# Reading an antibody interface on phosphatidylserine decarboxylase

How does an antibody cover a small oily patch that is ringed with charges? This site on phosphatidylserine decarboxylase sets helical alanine, methionine and isoleucine side chains among lysines and acidic residues, so a binder has to fit the nonpolar surface while accommodating groups that prefer water.

Target sequence, which may be one domain of the protein: MTSDLDLAFKEAFSSISELNEAVAPDIMLKFYAYYKQATFGSTFPFDVKLDVRNAFKINAWMQLKNMSAKQAKKEYIKLAMIVLKAKIK

Starting antibody Fv: VH: EVQLVQSGAEVKKPGSSVKVSCKASGGDFEILVISWVRQAPGQGLEWMGGIEPLLDEINYAQKFQGRVTITADESTSTAYMELSSLRSEDTAVYYCARRNPILGYLDIWGQGTLVTVSS VL: NFMLTQPHSVSESPGKTVTISCTRSSGSIGSNYFYWYQQRPGSAPTTVIYRDNKRPSGVPDRFSGSIDSSSNSASLTISGLKTEDEADYYCQSVEIRTIYLVFGGGTKLTVL

Modelled complex:
């Protein structure tokens, strides 16, 4: 059963992924973290080698520790609404 | 599946107010974006305003600024539109519609509420 | 602010193709996304095209949308016309930075 929240989350992810315009790296990092928390919870990797770029991603995700999947989806959607409002076609 | 059910038709006198309700079912009210659109007999669609609870925003078309009040009650999953100082030209069908929060179009419409303003 | 102008009516025979125009009065047509709604008598509108040229699920592929920068207009094209396509059609624009909605005046499509 797909909820209204889940559909909006999928639509947000697709719309952000299809953007042709650049989005600031710190904003994209937030999208990454909310997506990972919404999809995988707090299952942070422990045994992988990290370069500097991956370290920033994992750290951003870890800052969302214990955020529920529902809340992470809402934050992703909220950020997507703000970003899409700021873009001019 | 989200559905929008509006309150019934009303007959109003000039100078009075009307408050139309729009009850949402089958969705997460917090992410619901509701627009109000009216249509006078034989005329086109006219946007009045909308409410976005997640962003805590309410916006009104300039034509209706000062006469329209849009509110929402999360506990009952109901949005409201109140139009004051009614005139005969306010006779119309009033629609609530969900604006898709991401894709931006009005994808779910209520059944409409006929408001007739006559003396 | 801008206005959207549509022809008042268009007509065409079953099986043929019709194009309904929507002309933007000021500023570039490409500045904002366009949407198209179908409304049958006594019913609420339904969406047939969103974000210029995309179809919601359940809308037949004989409905298509396009943008023409040279005429500063959006167009709804309906091919293989059926009698059930007889309806009023509205274009609408949305500025993404605001939620201000602008509707065209509507076009009555008659299928003869």
């Amino acid at each position: 059963m797909t909820s209204d929240l889940d559909l909006a989350f999928k639509e947000a992810f697709s719309s952000i992924s299809e953007l042709n315009e650049a989005v600031a790296p710190d904003i994209m990092l937030k999208f990454y973290a909310y997506y990972k928390q919404a999809t995988f919870g707090s299952t942070f990797p422990f045994d992988v080698k990290l370069d500097v770029r991956n370290a920033f991603k994992i750290n951003a995700w870890m800052q969302l520790k214990n955020m529920s999947a529902k809340q992470a989806k809402k934050e992703y959607i909220k950020l997507a609404m703000i970003v899409l409002k700021a873009k001019i076609k | 599946e989200v559905q929008l059910v509006q309150s019934g038709a009303e007959v109003k006198k000039p100078g009075s107010s009307v408050k139309v309700s729009c009850k949402a079912s089958g969705g997460d009210f917090e992410i619901l974006v509701i627009s109000w659109v009216r249509q006078a007999p034989g005329q086109g669609l006219e946007w009045m305003g909308g409410i976005e609870p997640l962003l805590d925003e309410i916006n009104y078309a300039q034509k209706f600024q000062g006469r329209v009040t849009i509110t929402a009650d999360e506990s009952t999953s109901t949005a409201y539109m109140e139009l004051s100082s009614l005139r005969s030209e306010d006779t119309a069908v009033y629609y609530c519609a969900r604006r898709n929060p991401i894709l931006g179009y009005l994808d779910i419409w209520g059944q409409g509420t006929l408001v007739t303003v006559s003396s | 602010n801008f206005m959207l102008t549509q022809p008042h009516s268009v007509s065409e025979s079953p099986g043929k193709t019709v194009t309904i125009s929507c002309t933007r009065s000021s500023g570039s047509i490409g500045s904002n996304y366009f949407y198209w709604y179908q409304q049958r008598p006594g019913s609420a509108p339904t969406t047939v095209i969103y974000r210029d040229n995309k179809r919601p699920s359940g809308v037949p592929d004989r409905f298509s949308g396009s943008i023409d920068s040279s005429s500063n207009s959006a167009s709804l094209t309906i091919s293989g016309l059926k009698t059930e396509d007889e309806a009023d059609y509205y274009c609408q624009s949305v500025e993404i930075r605001t939620i201000y909605l602008v509707f065209g005046g509507g076009t009555k499509l008659t299928v003869l």

The structures here are computed rather than measured, so every effect on binding is a prediction. Binder residues carry the label VH (heavy chain) or VL (light chain), and numbering is sequential along each chain.

At the start, VH L55 and P101 cover target M81, while VH I102 and L103 lie against target E11. Around them, VH D28 and E30 form salt bridges with target K74, and VH E52 and E57 with target K85.

## VH D28T and VL I96R

Are VH D28T and VL I96R together a predicted gain, loss or wash?

Prediction: A gain. VH D28 gives up its salt bridge with target K74, and the threonine hydrogen-bonds to target D4, partly through backbone atoms. VL I96 has no steady contact, while the arginine grazes target A86. Elsewhere, VL D52 gains a salt bridge with target K87, VH R98 loses its bridge with target D4, and VL Y33 leaves target K89.

A small neutral hydroxyl side chain may suit the neighborhood of an aspartate, but neither swap is tested alone. Both carry forward in the best design so far.

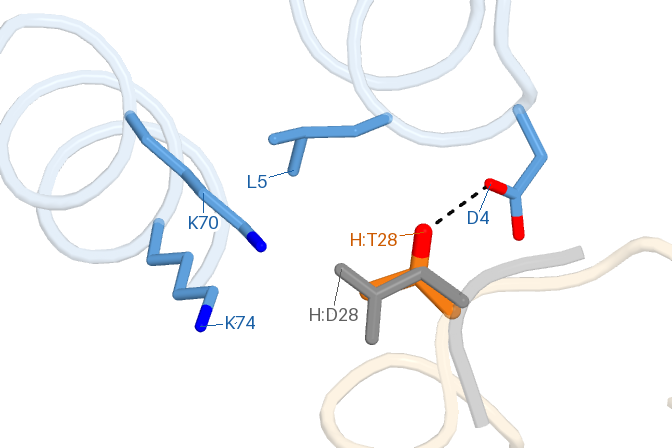
VH D28T near target D4, L5, K70 and K74, with the old side chain gray, the new one orange and target residues blue. Dashes in these pictures mark polar contacts in a single prediction; only those that persist from model to model count as bonds in the text.

## VH E52I and VL R97Y

Compare the VH E52I, VL R97Y variant with the best design so far: which is expected to bind more tightly?

Prediction: The best design so far. VH E52 loses its salt bridge with target K85, and the isoleucine only brushes target M81. VL position 97 shifts a faint contact from target K85 to I88, and VL Y33 and D52 let go of target K87. The missing VH charge pair is a plausible cause, though either swap could contribute.

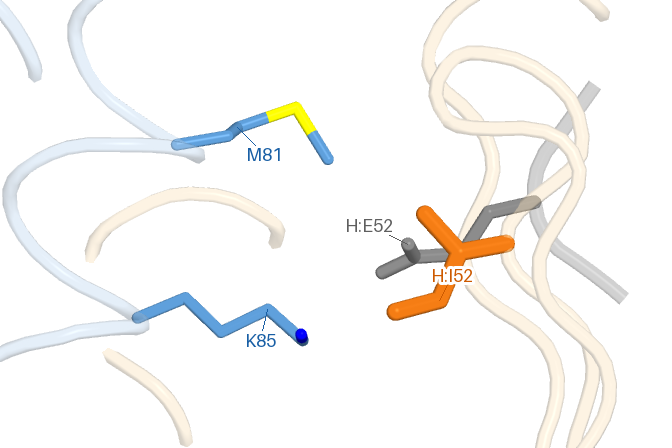
VH E52I with target M81 and K85.

## VH T28I and VH E52Q

Do VH T28I and VH E52Q weaken or strengthen the modelled grip?

Prediction: They weaken it greatly. Isoleucine at VH 28 rests against target L5 and K74, but the hydrogen bonds to target D4 disappear, and VH I31 moves from target D4 and L5 to M81. Glutamine at VH 52 keeps roughly the glutamate's shape but cannot form a salt bridge with target K85. The new nonpolar contacts apparently fail to repay these polar losses.

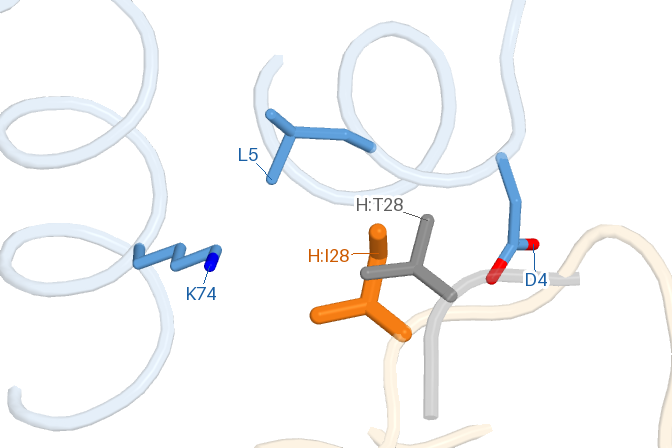
VH T28I with target D4, L5 and K74.

## VL S31N

A quick check on VL S31N: predicted gain, loss or wash?

Prediction: A wash. The serine skims target K87, and the asparagine skims target I88 and K89. VL Y33 shifts from target K87 to K89, VL D52 loses its salt bridge, and VL R97 settles against target K85. Contacts in this region seem exchangeable at little cost. The swap is not kept.

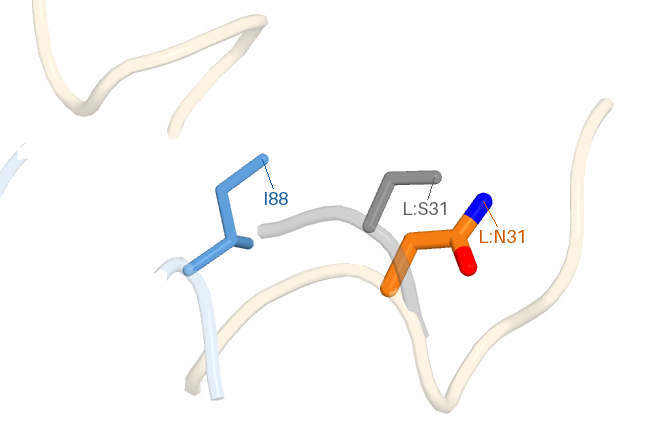
VL S31N with target I88.

## VH E52G and VL D52Y

Which should bind more tightly in the model, the VH E52G, VL D52Y variant or the best design so far?

Prediction: The best design so far. The swaps remove the salt bridges from VH E52 to target K85 and from VL D52 to target K87. The glycine finds no steady partner, and the tyrosine only grazes target K89. New contacts, including VH I102 against target L84, apparently do not compensate, although the cost cannot be divided between the swaps.

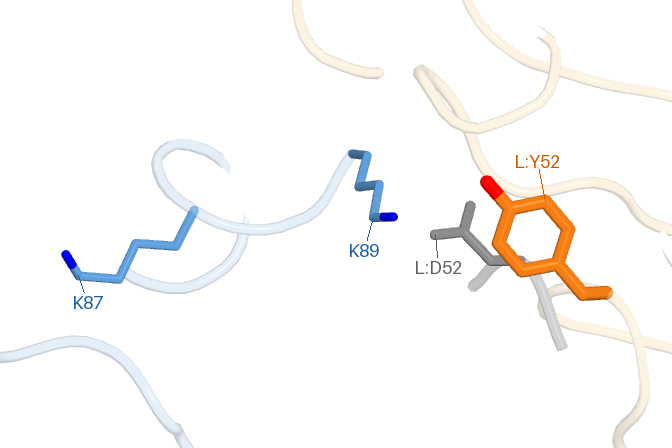
VL D52Y with target K87 and K89.

## VH E57K and VL N32D

Would VH E57K with VL N32D loosen or tighten the predicted grip?

Prediction: Neither; it is essentially unchanged. At VH 57, a salt bridge gives way to a positive charge near target K85. VL position 32 stays in faint contact with target K87, and VL G30 gains a backbone hydrogen bond to that lysine. The contacts do not clearly explain why the charge reversal is tolerated: water may screen it, or the other swap may offset it. Neither is kept.

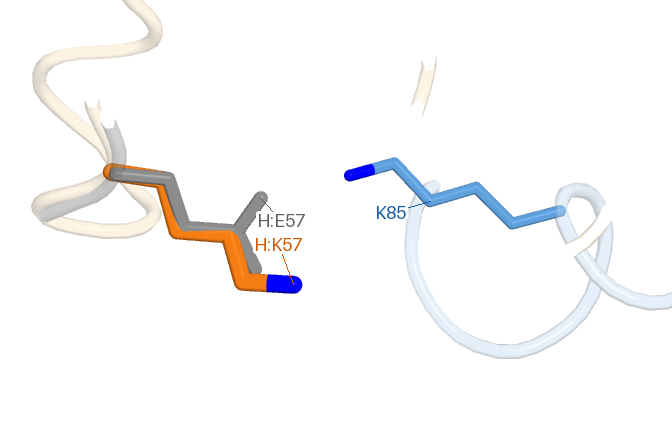
VH E57K with target K85.

## VH L103N

Does VH L103N compute as a gain, a loss or a wash?

Prediction: A large loss. The leucine lies against target E11, which the asparagine scarcely reaches. VL Y33 and D52 also lose target K87. Glutamate has a nonpolar stem beneath its charged tip, and leucine probably covers that stem better than a polar amide can.

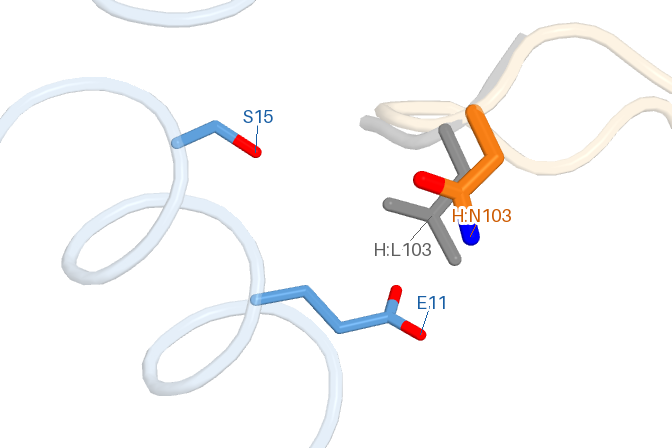
VH L103N with target E11 and S15.

## VL Y33S

Set the VL Y33S variant beside the best design so far: which is predicted to hold more tightly?

Prediction: The best design so far. The tyrosine rests against target K87, whereas serine only skims target I88 and K89. The salt bridge from VL D52 to target K87 goes too. A broad ring probably gives this target loop a surface to lean on that serine cannot supply.

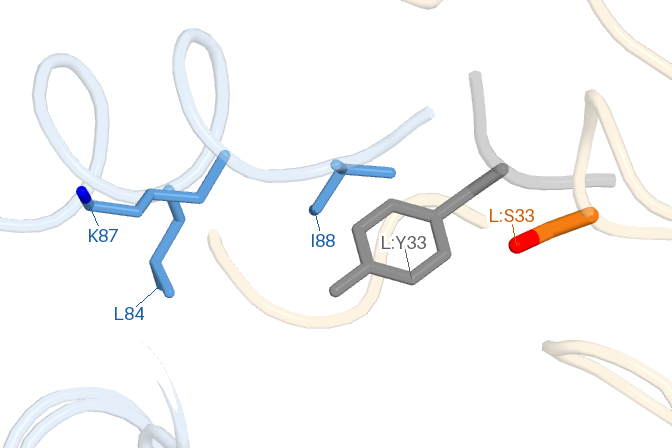
VL Y33S with target L84, K87 and I88.

## VL R97H

Is VL R97H expected to weaken or strengthen the grip?

Prediction: Neither. A marginal contact with target K85 becomes a marginal one with target A86, so there seems little to lose. VL Y33 moves from target K87 to K89, and VL D52 loses its salt bridge without evident cost. The arginine stays.

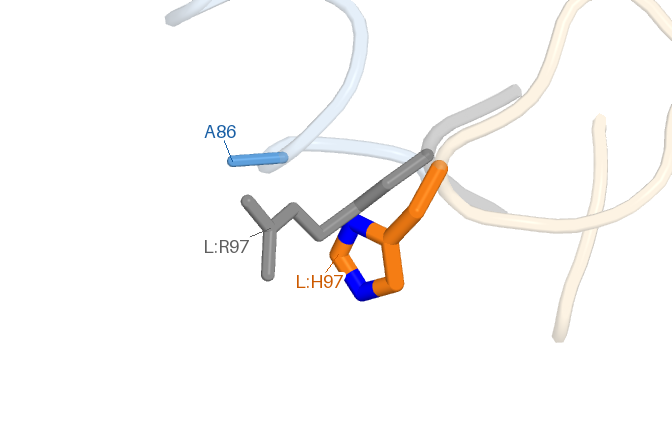
VL R97H with target A86.

## VL S31T

What is the forecast for VL S31T: gain, loss or wash?

Prediction: A wash. The serine's slight contact with target K87 disappears, and the threonine finds no steady partner. This fits a position at the rim that contributes little. The serine stays.

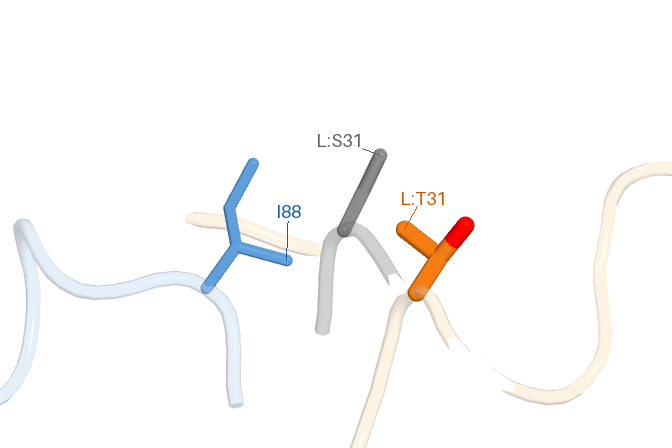
VL S31T with target I88.

## VH G27K

Compare the VH G27K variant with the best design so far: which has the tighter predicted binding?

Prediction: The VH G27K variant. Glycine grazes target D4, and lysine only grazes target T2 and D4, but the neighboring contacts reorganize. VH T28 loses its hydrogen bonds to target D4, and VH I31 stops resting against it. Instead, VH F29 lies against target D4, while VH E30 gains a backbone hydrogen bond to it and a salt bridge with target K70.

The benefit seems indirect, perhaps because replacing a flexible glycine favors another loop shape. This variant becomes the best design so far.

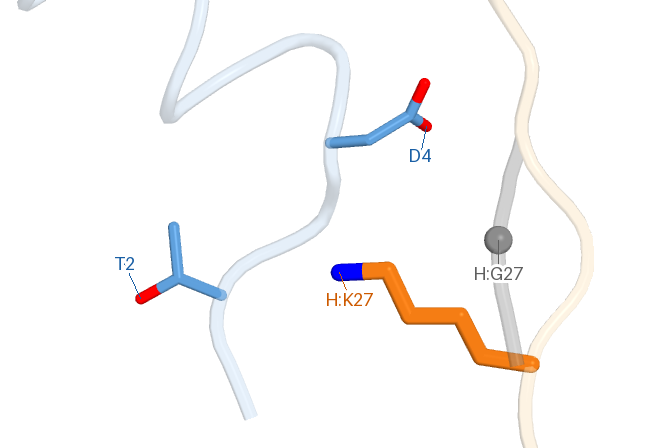
VH G27K with target T2 and D4, the old binder laid onto the new pose.

## VH P101I and VL S31Q

Do VH P101I and VL S31Q strengthen or weaken the computed grip?

Prediction: They weaken it greatly. Beforehand, VH P101 covers target M81 and VL S31 skims target K87. The variant cannot be placed reliably on the target, so its contacts are unknown. Since other swaps at VL 31 are tolerated, suspicion falls on losing the proline, which may brace its loop, but this is not isolated.

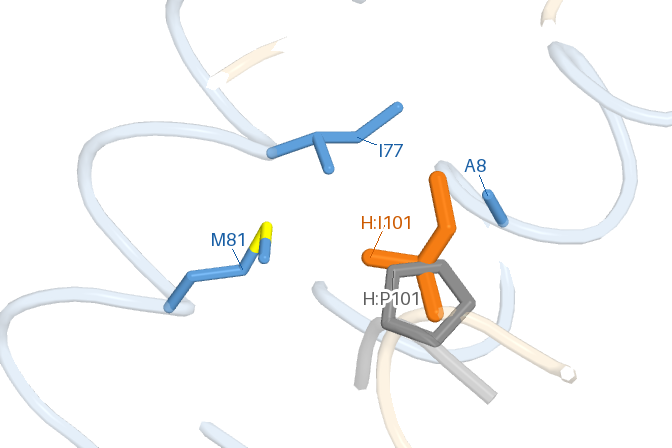
VH P101I with target A8, I77 and M81.

## VH E30D

A quick check on VH E30D: modelled gain, loss or wash?

Prediction: A wash. The shorter acid retains the backbone hydrogen bond to target D4 and the salt bridge with target K70. It adds contact with target L5 but brings its negative charge near target D4, effects that may cancel. The glutamate stays.

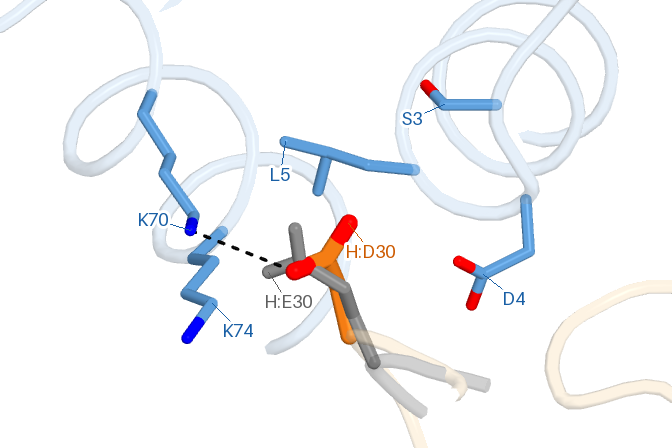
VH E30D with target S3, D4, L5, K70 and K74.

## VL K54R

Which is expected to bind more tightly, the VL K54R variant or the best design so far?

Prediction: Neither; they look equivalent. Lysine and arginine both form a salt bridge with target E18, suggesting that either positive group serves. The lysine stays.

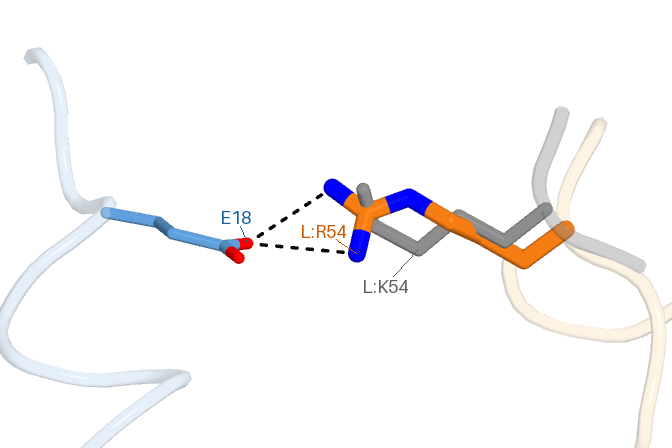
VL K54R with target E18.

## VH L32Y

Does VH L32Y weaken or strengthen the predicted grip?

Prediction: It weakens it greatly. The leucine has no steady target contact, while the tyrosine presses against target D4. VH F29 loses its contact with that aspartate, and VH E30 and I31 lose their backbone hydrogen bonds to it. The ring probably displaces a better arrangement, and gains such as a salt bridge from VH R98 to target D4 do not rescue it. The leucine stays.

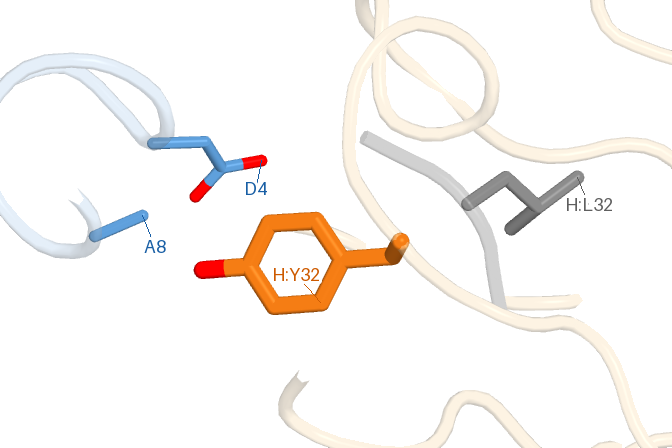
VH L32Y with target D4 and A8.

## The resulting design

The overall best design carries VH G27K, VH D28T and VL I96R. It is predicted to bind far better than the start, with moderate confidence in the modelled interface.

Final sequence: VH: EVQLVQSGAEVKKPGSSVKVSCKASGKTFEILVISWVRQAPGQGLEWMGGIEPLLDEINYAQKFQGRVTITADESTSTAYMELSSLRSEDTAVYYCARRNPILGYLDIWGQGTLVTVSS VL: NFMLTQPHSVSESPGKTVTISCTRSSGSIGSNYFYWYQQRPGSAPTTVIYRDNKRPSGVPDRFSGSIDSSSNSASLTISGLKTEDEADYYCQSVERRTIYLVFGGGTKLTVL

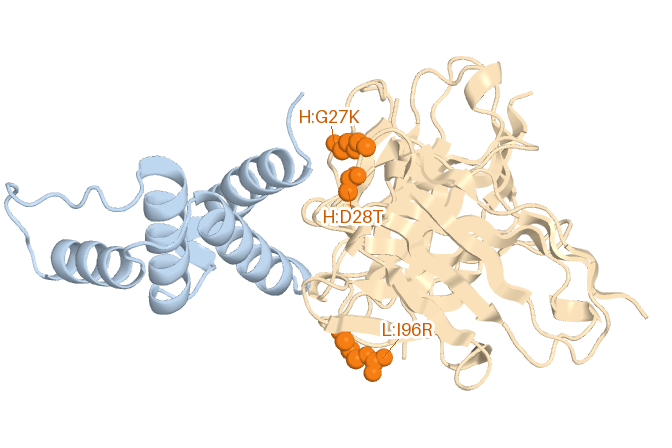
The whole final complex, with the target pale blue, the binder pale orange and side chains that differ from the start as orange spheres.

## What this target wants from a binder

The predictions favor a nonpolar center: VH L54 and L55 against target K78, VH L55 and P101 over target M81, and VH I102 and L103 along target E11, to which VH N100 hydrogen-bonds. Of these, only VH L103 is tested alone. They also favor VH K27 and T28 in a loop that offers backbone hydrogen bonds to target D4 and an acid at VH 30 to target K70.

At the edges, the models favor a broad ring at VL 33 and probably an acid at VH 52 facing target K85; every variant lacking that acid fares worse, though each carries another swap. Either lysine or arginine at VL 54 suits target E18. VL 31 and 97 tolerate some change, and the salt bridges from VH E57 and VL D52 can be lost in some settings.

The predictions argue against a polar amide at VH 103, a small side chain at VL 33, a bulky ring at VH 32 and, less certainly, replacing VH P101.